Minibinder mutants against an MPN domain-containing protein

The target was an MPN domain-containing protein from Alphaproteobacteria.

Target sequence: MRNKQVLSSWSAVIDYCHAAMAHETKEQFRILFLDKRNTLIADEVQQQGTIDHTPVYPREVVKRALELSATALILVHNHPSGDPTPSRADIDMTKLIAEAAKPLGIALHDHVIIGKDGHVSLKGLRLF

Starting binder sequence: SPTMTKGERLALYRRLMRDHRAMAAELGPALPQAPDIIDMFEAFFQESLDDGERSEEVLRQMADFRGRLRVAVAEHRAAQ

This is the structural model for those sequences.
Amino acid sequence: MRNKQVLSSWSAVIDYCHAAMAHETKEQFRILFLDKRNTLIADEVQQQGTIDHTPVYPREVVKRALELSATALILVHNHPSGDPTPSRADIDMTKLIAEAAKPLGIALHDHVIIGKDGHVSLKGLRLF
Amino acid sequence: SPTMTKGERLALYRRLMRDHRAMAAELGPALPQAPDIIDMFEAFFQESLDDGERSEEVLRQMADFRGRLRVAVAEHRAAQ
Repeated sequence: MRNKQVLSSWSAVIDYCHAAMAHETKEQFRILFLDKRNTLIADEVQQQGTIDHTPVYPREVVKRALELSATALILVHNHPSGDPTPSRADIDMTKLIAEAAKPLGIALHDHVIIGKDGHVSLKGLRLF
Repeated sequence: SPTMTKGERLALYRRLMRDHRAMAAELGPALPQAPDIIDMFEAFFQESLDDGERSEEVLRQMADFRGRLRVAVAEHRAAQ
């Protein structure tokens, strides 16, 4: 079952996401929805119609978390350039999602940016 | 399996929405996301009304949020 897929190791999550996203030609935003025990409930790609940008709306993320009865999130997206360095927009969006989720007790565990040969954890850099 | 009748779920919903709206009004800019969250719960409940299990889960989430609003109101009042 997909919700029994193991996120027991951070490197396993990163390897999965890197394989799925590192060579995408468009920016793709993915959300891992977790329960209280950090069991993966759902892994959803957020699709938008623009070739150069995938906007993410904090209200829609929180809405989906509530629909799934998730209590935690991990945000993942790729930079098609291959450079996982966070933009100001990436940081601001992460903060807005965290602020939207906080009143509901939904934890934003991390936002991970996938590049060609590596990744960046915004939580690890203390950017939110 | 739902444990409440549809009428009981509607009555609880109305009480929770009243409490949500009163506390959101008191918080104002202190919790600017609250009106949007309340609107989402309204939509969720309406969508789930004929599914007892789903609507009871929505009501549980609304009750949890009411508890969080009570804490936020207490903190807001203490900061005044």

All structures and binding effects here were predicted, not measured, and may be mistaken.

The first mutant carried I37N. In the starting binder, which served as the working design, I37 on helix 2 rested against target P103 and L104. Set against that design, the mutant was predicted to be a far weaker binder. It could not be placed reliably on the target, probably because a polar amide is a poor partner for two nonpolar side chains.

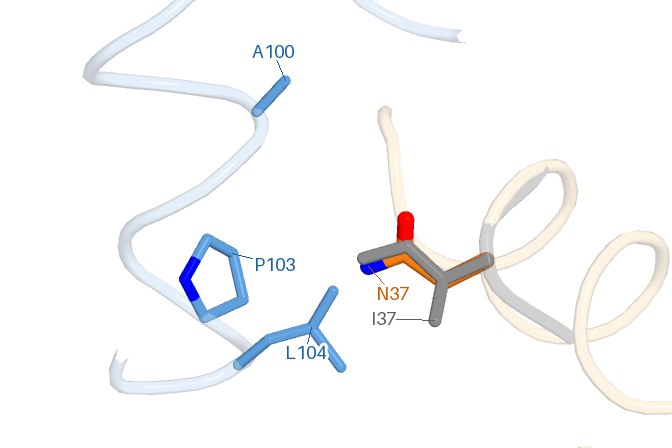
I37N overlaid on the earlier pose near target A100, P103 and L104, with the old side chain gray, the new one orange and target residues blue. The close-ups each come from a single predicted structure, whose polar contacts are dashed; the text counts only contacts that most of the models share.

R68Q shortened and neutralized a helix 3 arginine that lay against target L104 and G105. Modelled binding moved sharply downward from the working design. No dependable complex emerged; glutamine may have lacked the reach to cover L104.

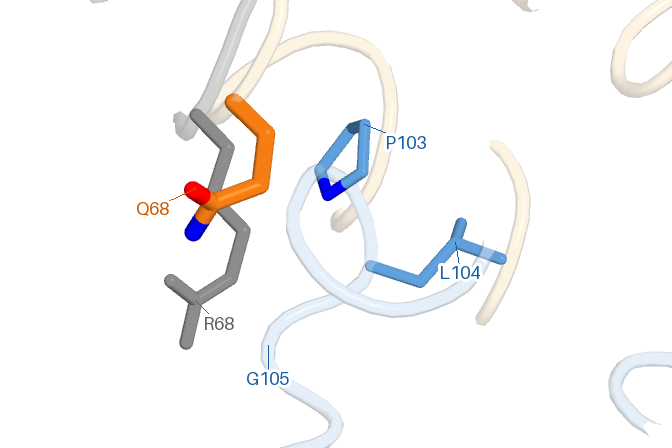
R68Q with target P103, L104 and G105.

F44D replaced a helix 2 ring that touched target K63, L66 and E67. The predicted binding outlook was negative. The mutant's position was uncertain, but aspartate plausibly left L66 uncovered while bringing a negative charge near E67.

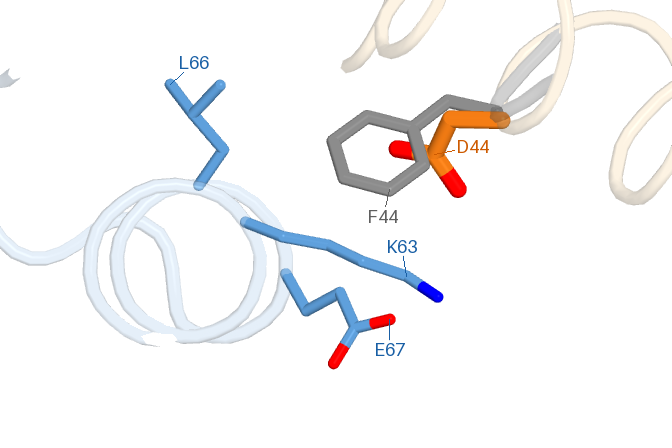
F44D overlaid on the earlier pose, beside target K63, L66 and E67.

Q61F changed a helix 3 glutamine that hydrogen-bonded to the backbone of target L66. Following the edit, the computed complex was much less stable. Its geometry was unresolved. Phenylalanine's side chain cannot make that hydrogen bond, and its bulk may also have been hard to accommodate.

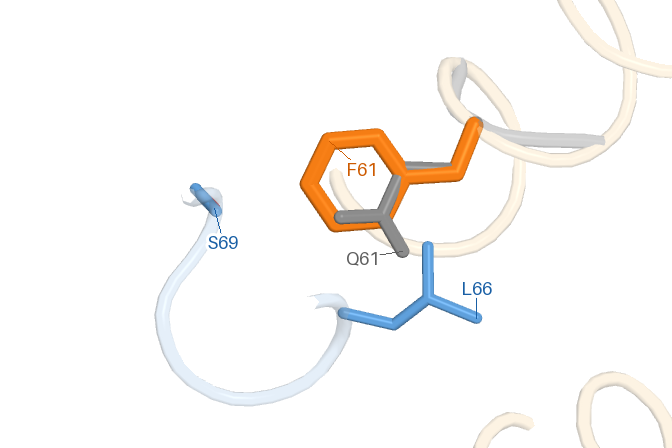
Q61F superimposed on the earlier pose, with target L66 and S69.

Next came Q33F, on helix 2, where glutamine formed a hydrogen bond to the backbone of target E99. The prediction was greatly reduced binding. No trustworthy arrangement was found, suggesting that a ring could not make up for the polar link. The starting sequence remained the working design.

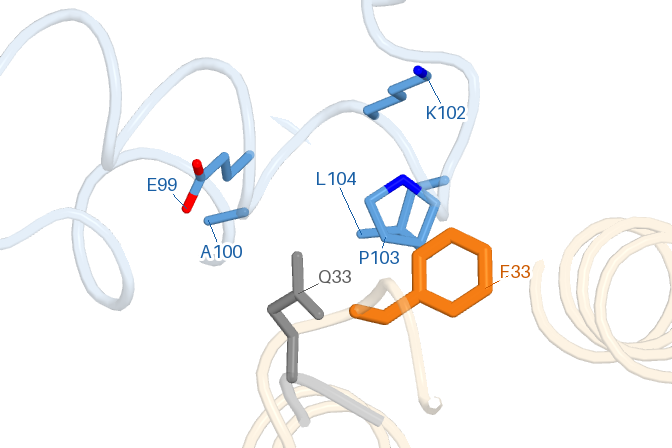
Q33F laid over the earlier pose, near target E99, A100, K102, P103 and L104.

M40I put a branched side chain on helix 2 in place of a methionine that leaned on target K63. Compared with the working design, this mutant was predicted to be a far stronger binder. I40 touched both R59 and K63 of the target. Elsewhere, binder Q33 gained contact with target P103, and binder R68 formed a hydrogen bond to the backbone of target L104. The less flexible isoleucine may have fitted the carbon stems of the two basic residues better and helped seat the rest of the interface. The M40I mutant became the working design.

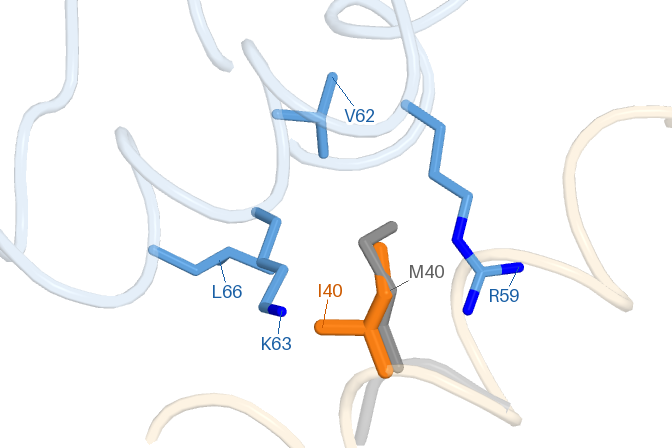
M40I among target R59, V62, K63 and L66.

F41I removed a helix 2 ring that, in the working design, touched both L66 and L104 of the target. Predicted binding fell steeply. The new contacts could not be assigned. Isoleucine is also hydrophobic, so the likely problem was size and shape: it may have been too small to span the two leucines.

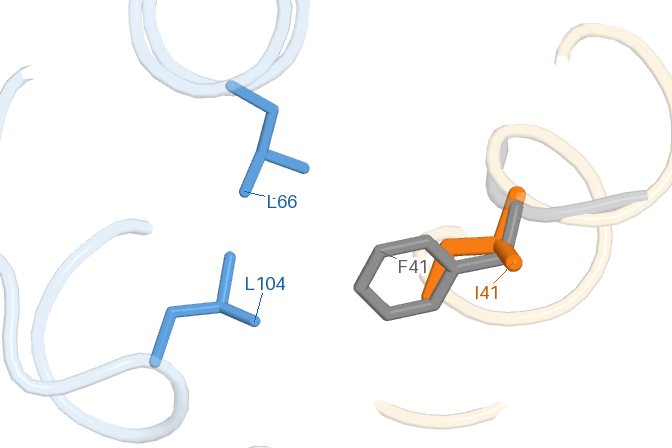
F41I overlaid on the earlier pose, with target L66 and L104.

D64P altered a helix 3 aspartate that only grazed target L104. The computed outlook for binding was strongly negative. The binder had no well-defined placement, and so slight a contact hardly explained the loss. Proline lacks the backbone NH used in helical hydrogen bonds and may have distorted the helix carrying binder Q61, F65 and R68.

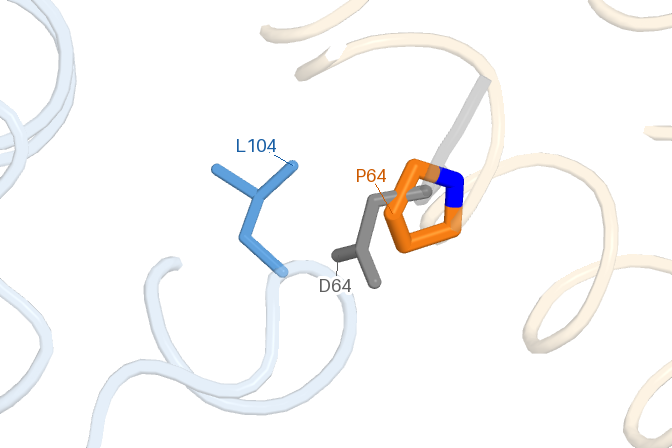
D64P beside target L104.

I37V trimmed one carbon from the helix 2 side chain lying on target P103 and L104. With this edit, the complex was expected to be far less stable. No reliable binding mode appeared. Taken with I37N, this suggested that the site needed isoleucine's full volume as well as its nonpolar character.

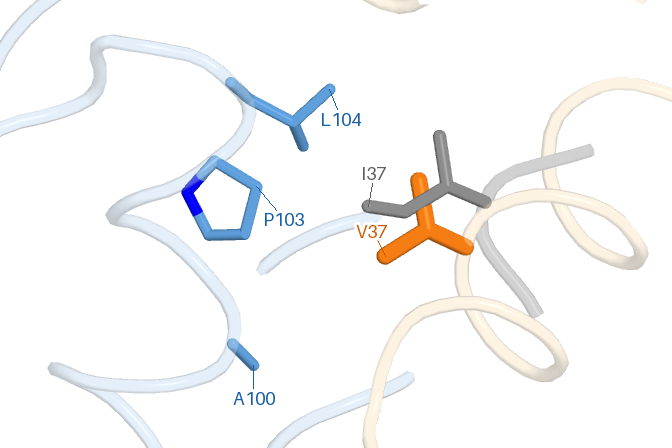
I37V with target A100, P103 and L104.

R68L came next, replacing the helix 3 arginine that now both touched target L104 and hydrogen-bonded to its backbone. The predicted call was a large reduction in binding. The mutant's orientation was unclear. Leucine is shorter and has no side-chain hydrogen-bond donor, and either difference could have mattered.

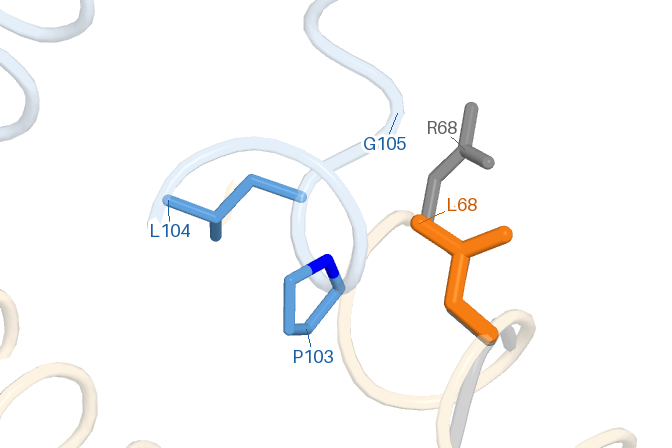
R68L near target P103, L104 and G105.

R68M exchanged the same arginine, with its two interactions at target L104, for a long, uncharged chain. Against the working design, the mutant was modelled as a weaker binder. M68 settled against target P103 instead. The penalty was milder than with leucine, perhaps because methionine retained more reach, though it lacked arginine's charged, hydrogen-bonding tip. Binder R68 was kept.

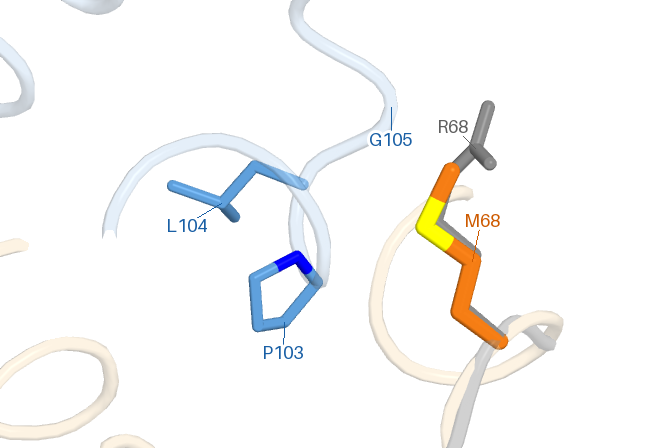
R68M alongside target P103, L104 and G105.

Q61V put a small branched residue on helix 3 where glutamine bonded to the backbone of target L66. In the model, binding dropped a long way. No convincing complex was obtained. Since a large and a small nonpolar residue both fared badly here, the missing hydrogen bond seemed the likeliest common cause.

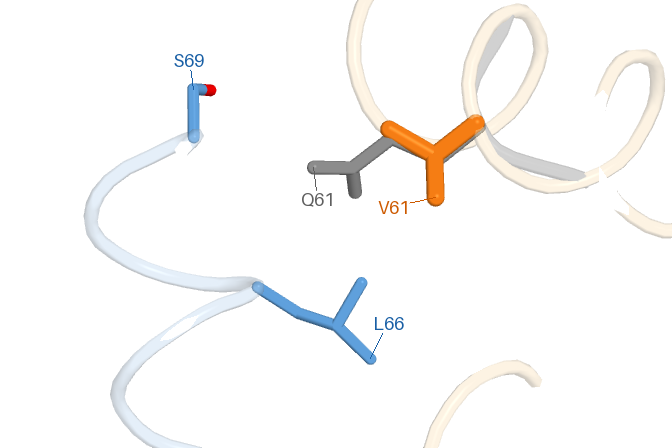
Q61V laid over the earlier pose, beside target L66 and S69.

Q33D replaced the helix 2 glutamine that bonded to the backbone of target E99 and also touched P103. The predicted outlook for binding was very unfavorable. Its contacts remained undetermined. Charged aspartate, like phenylalanine, has no side-chain donor for that bond, and it may also have been repelled by E99.

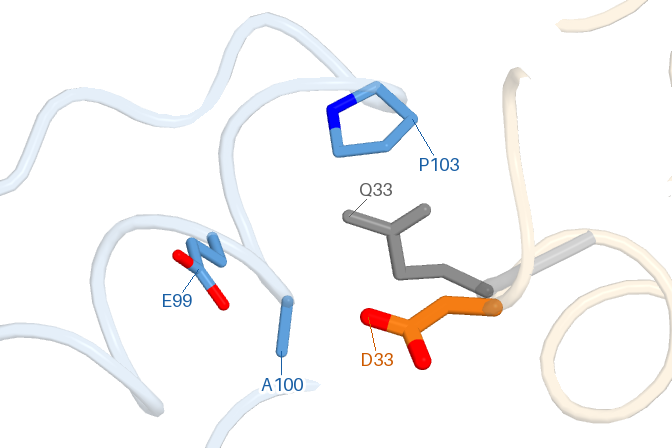
Q33D superimposed on the earlier pose, with target E99, A100 and P103.

F44L swapped the helix 2 ring lying across target K63, L66 and E67 for a smaller hydrophobic side chain. After the edit, the modelled complex was more stable. L44 kept all three contacts, while binder I40 reached target V62 and binder E47 formed a salt bridge with target K63. That glutamate also came close to the like-charged target E67, a possible cost. Leucine probably let the helix sit more snugly while still covering L66. F44L joined M40I in the working design.

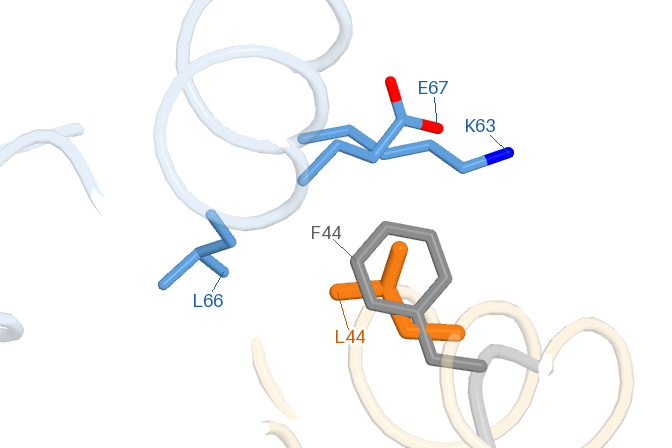
F44L with target K63, L66 and E67.

A43E followed, at a helix 2 alanine that just brushed target K63. The prediction was essentially no change in binding. E43 formed salt bridges with target R59 and K63, but binder D36 lost its bridge to R59. The gains and the loss may have cancelled, especially as exposed charge pairs often add little in water. The edit was not carried forward.

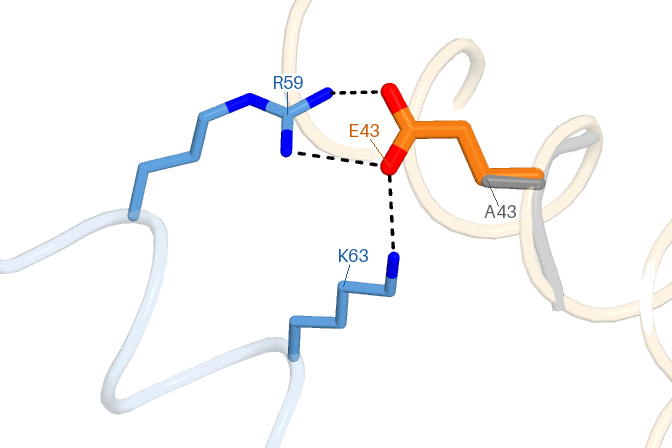
A43E near target R59 and K63.

L44E put an acid in place of the helix 2 leucine touching target K63, L66 and E67. Relative to the working design, the mutant was predicted to bind far more weakly. It could not be positioned with any certainty. As with aspartate here, lost hydrophobic cover and repulsion from E67 probably outweighed any attraction to K63.

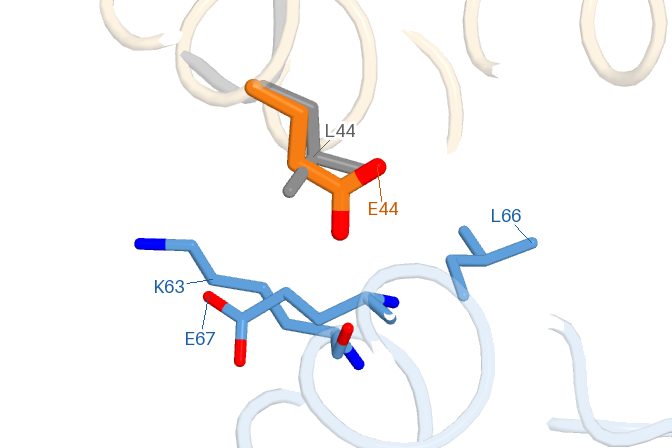
L44E overlaid on the earlier pose, beside target K63, L66 and E67.

The best design overall carried M40I and F44L. It was predicted to bind far better than the start, and its interface was modelled with confidence.

Final binder sequence: SPTMTKGERLALYRRLMRDHRAMAAELGPALPQAPDIIDIFEALFQESLDDGERSEEVLRQMADFRGRLRVAVAEHRAAQ

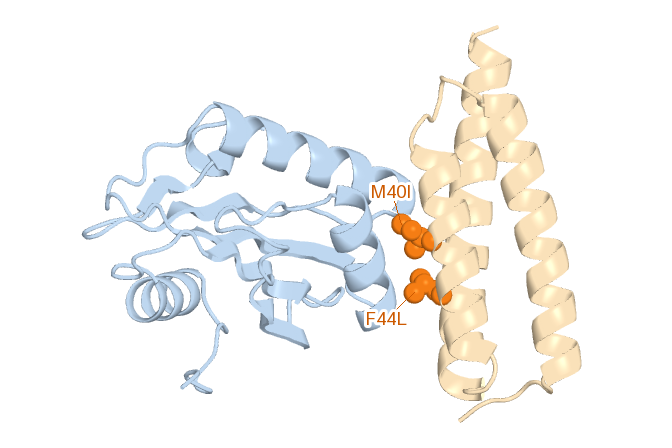
The whole final complex, with the target pale blue, the binder pale orange and the side chains changed by M40I and F44L as orange spheres.

For this target, the predictions favored closely fitted hydrophobic side chains over its L66, P103 and L104. On the binder, that meant isoleucine at 37 and phenylalanine at 41, alongside L31 and F65, which made contact but were never varied. Along the target helix from R59 to E67, isoleucine was preferred to methionine at binder position 40, and leucine to phenylalanine at 44.

Around that core, the predictions favored long polar side chains on the binder: Q33 and Q61 for hydrogen bonds to the target backbone at E99 and L66, and R68 against target L104, although its backbone bond was absent from the final model. Binder D36 and E47 paired with target R59 and K63, binder R54 bonded to the backbone of target L66 and E67, and binder E57 bonded to target S69; none of these four was tested by an edit.

The binder changes that the predictions disfavored were smaller residues at 37 or 41, acids at 44, loss of the hydrogen-bond donors at 33 and 61, replacement of R68 with shorter neutral residues, and proline within helix 3. An extra acid facing target R59 and K63, which already had partners, brought no predicted gain.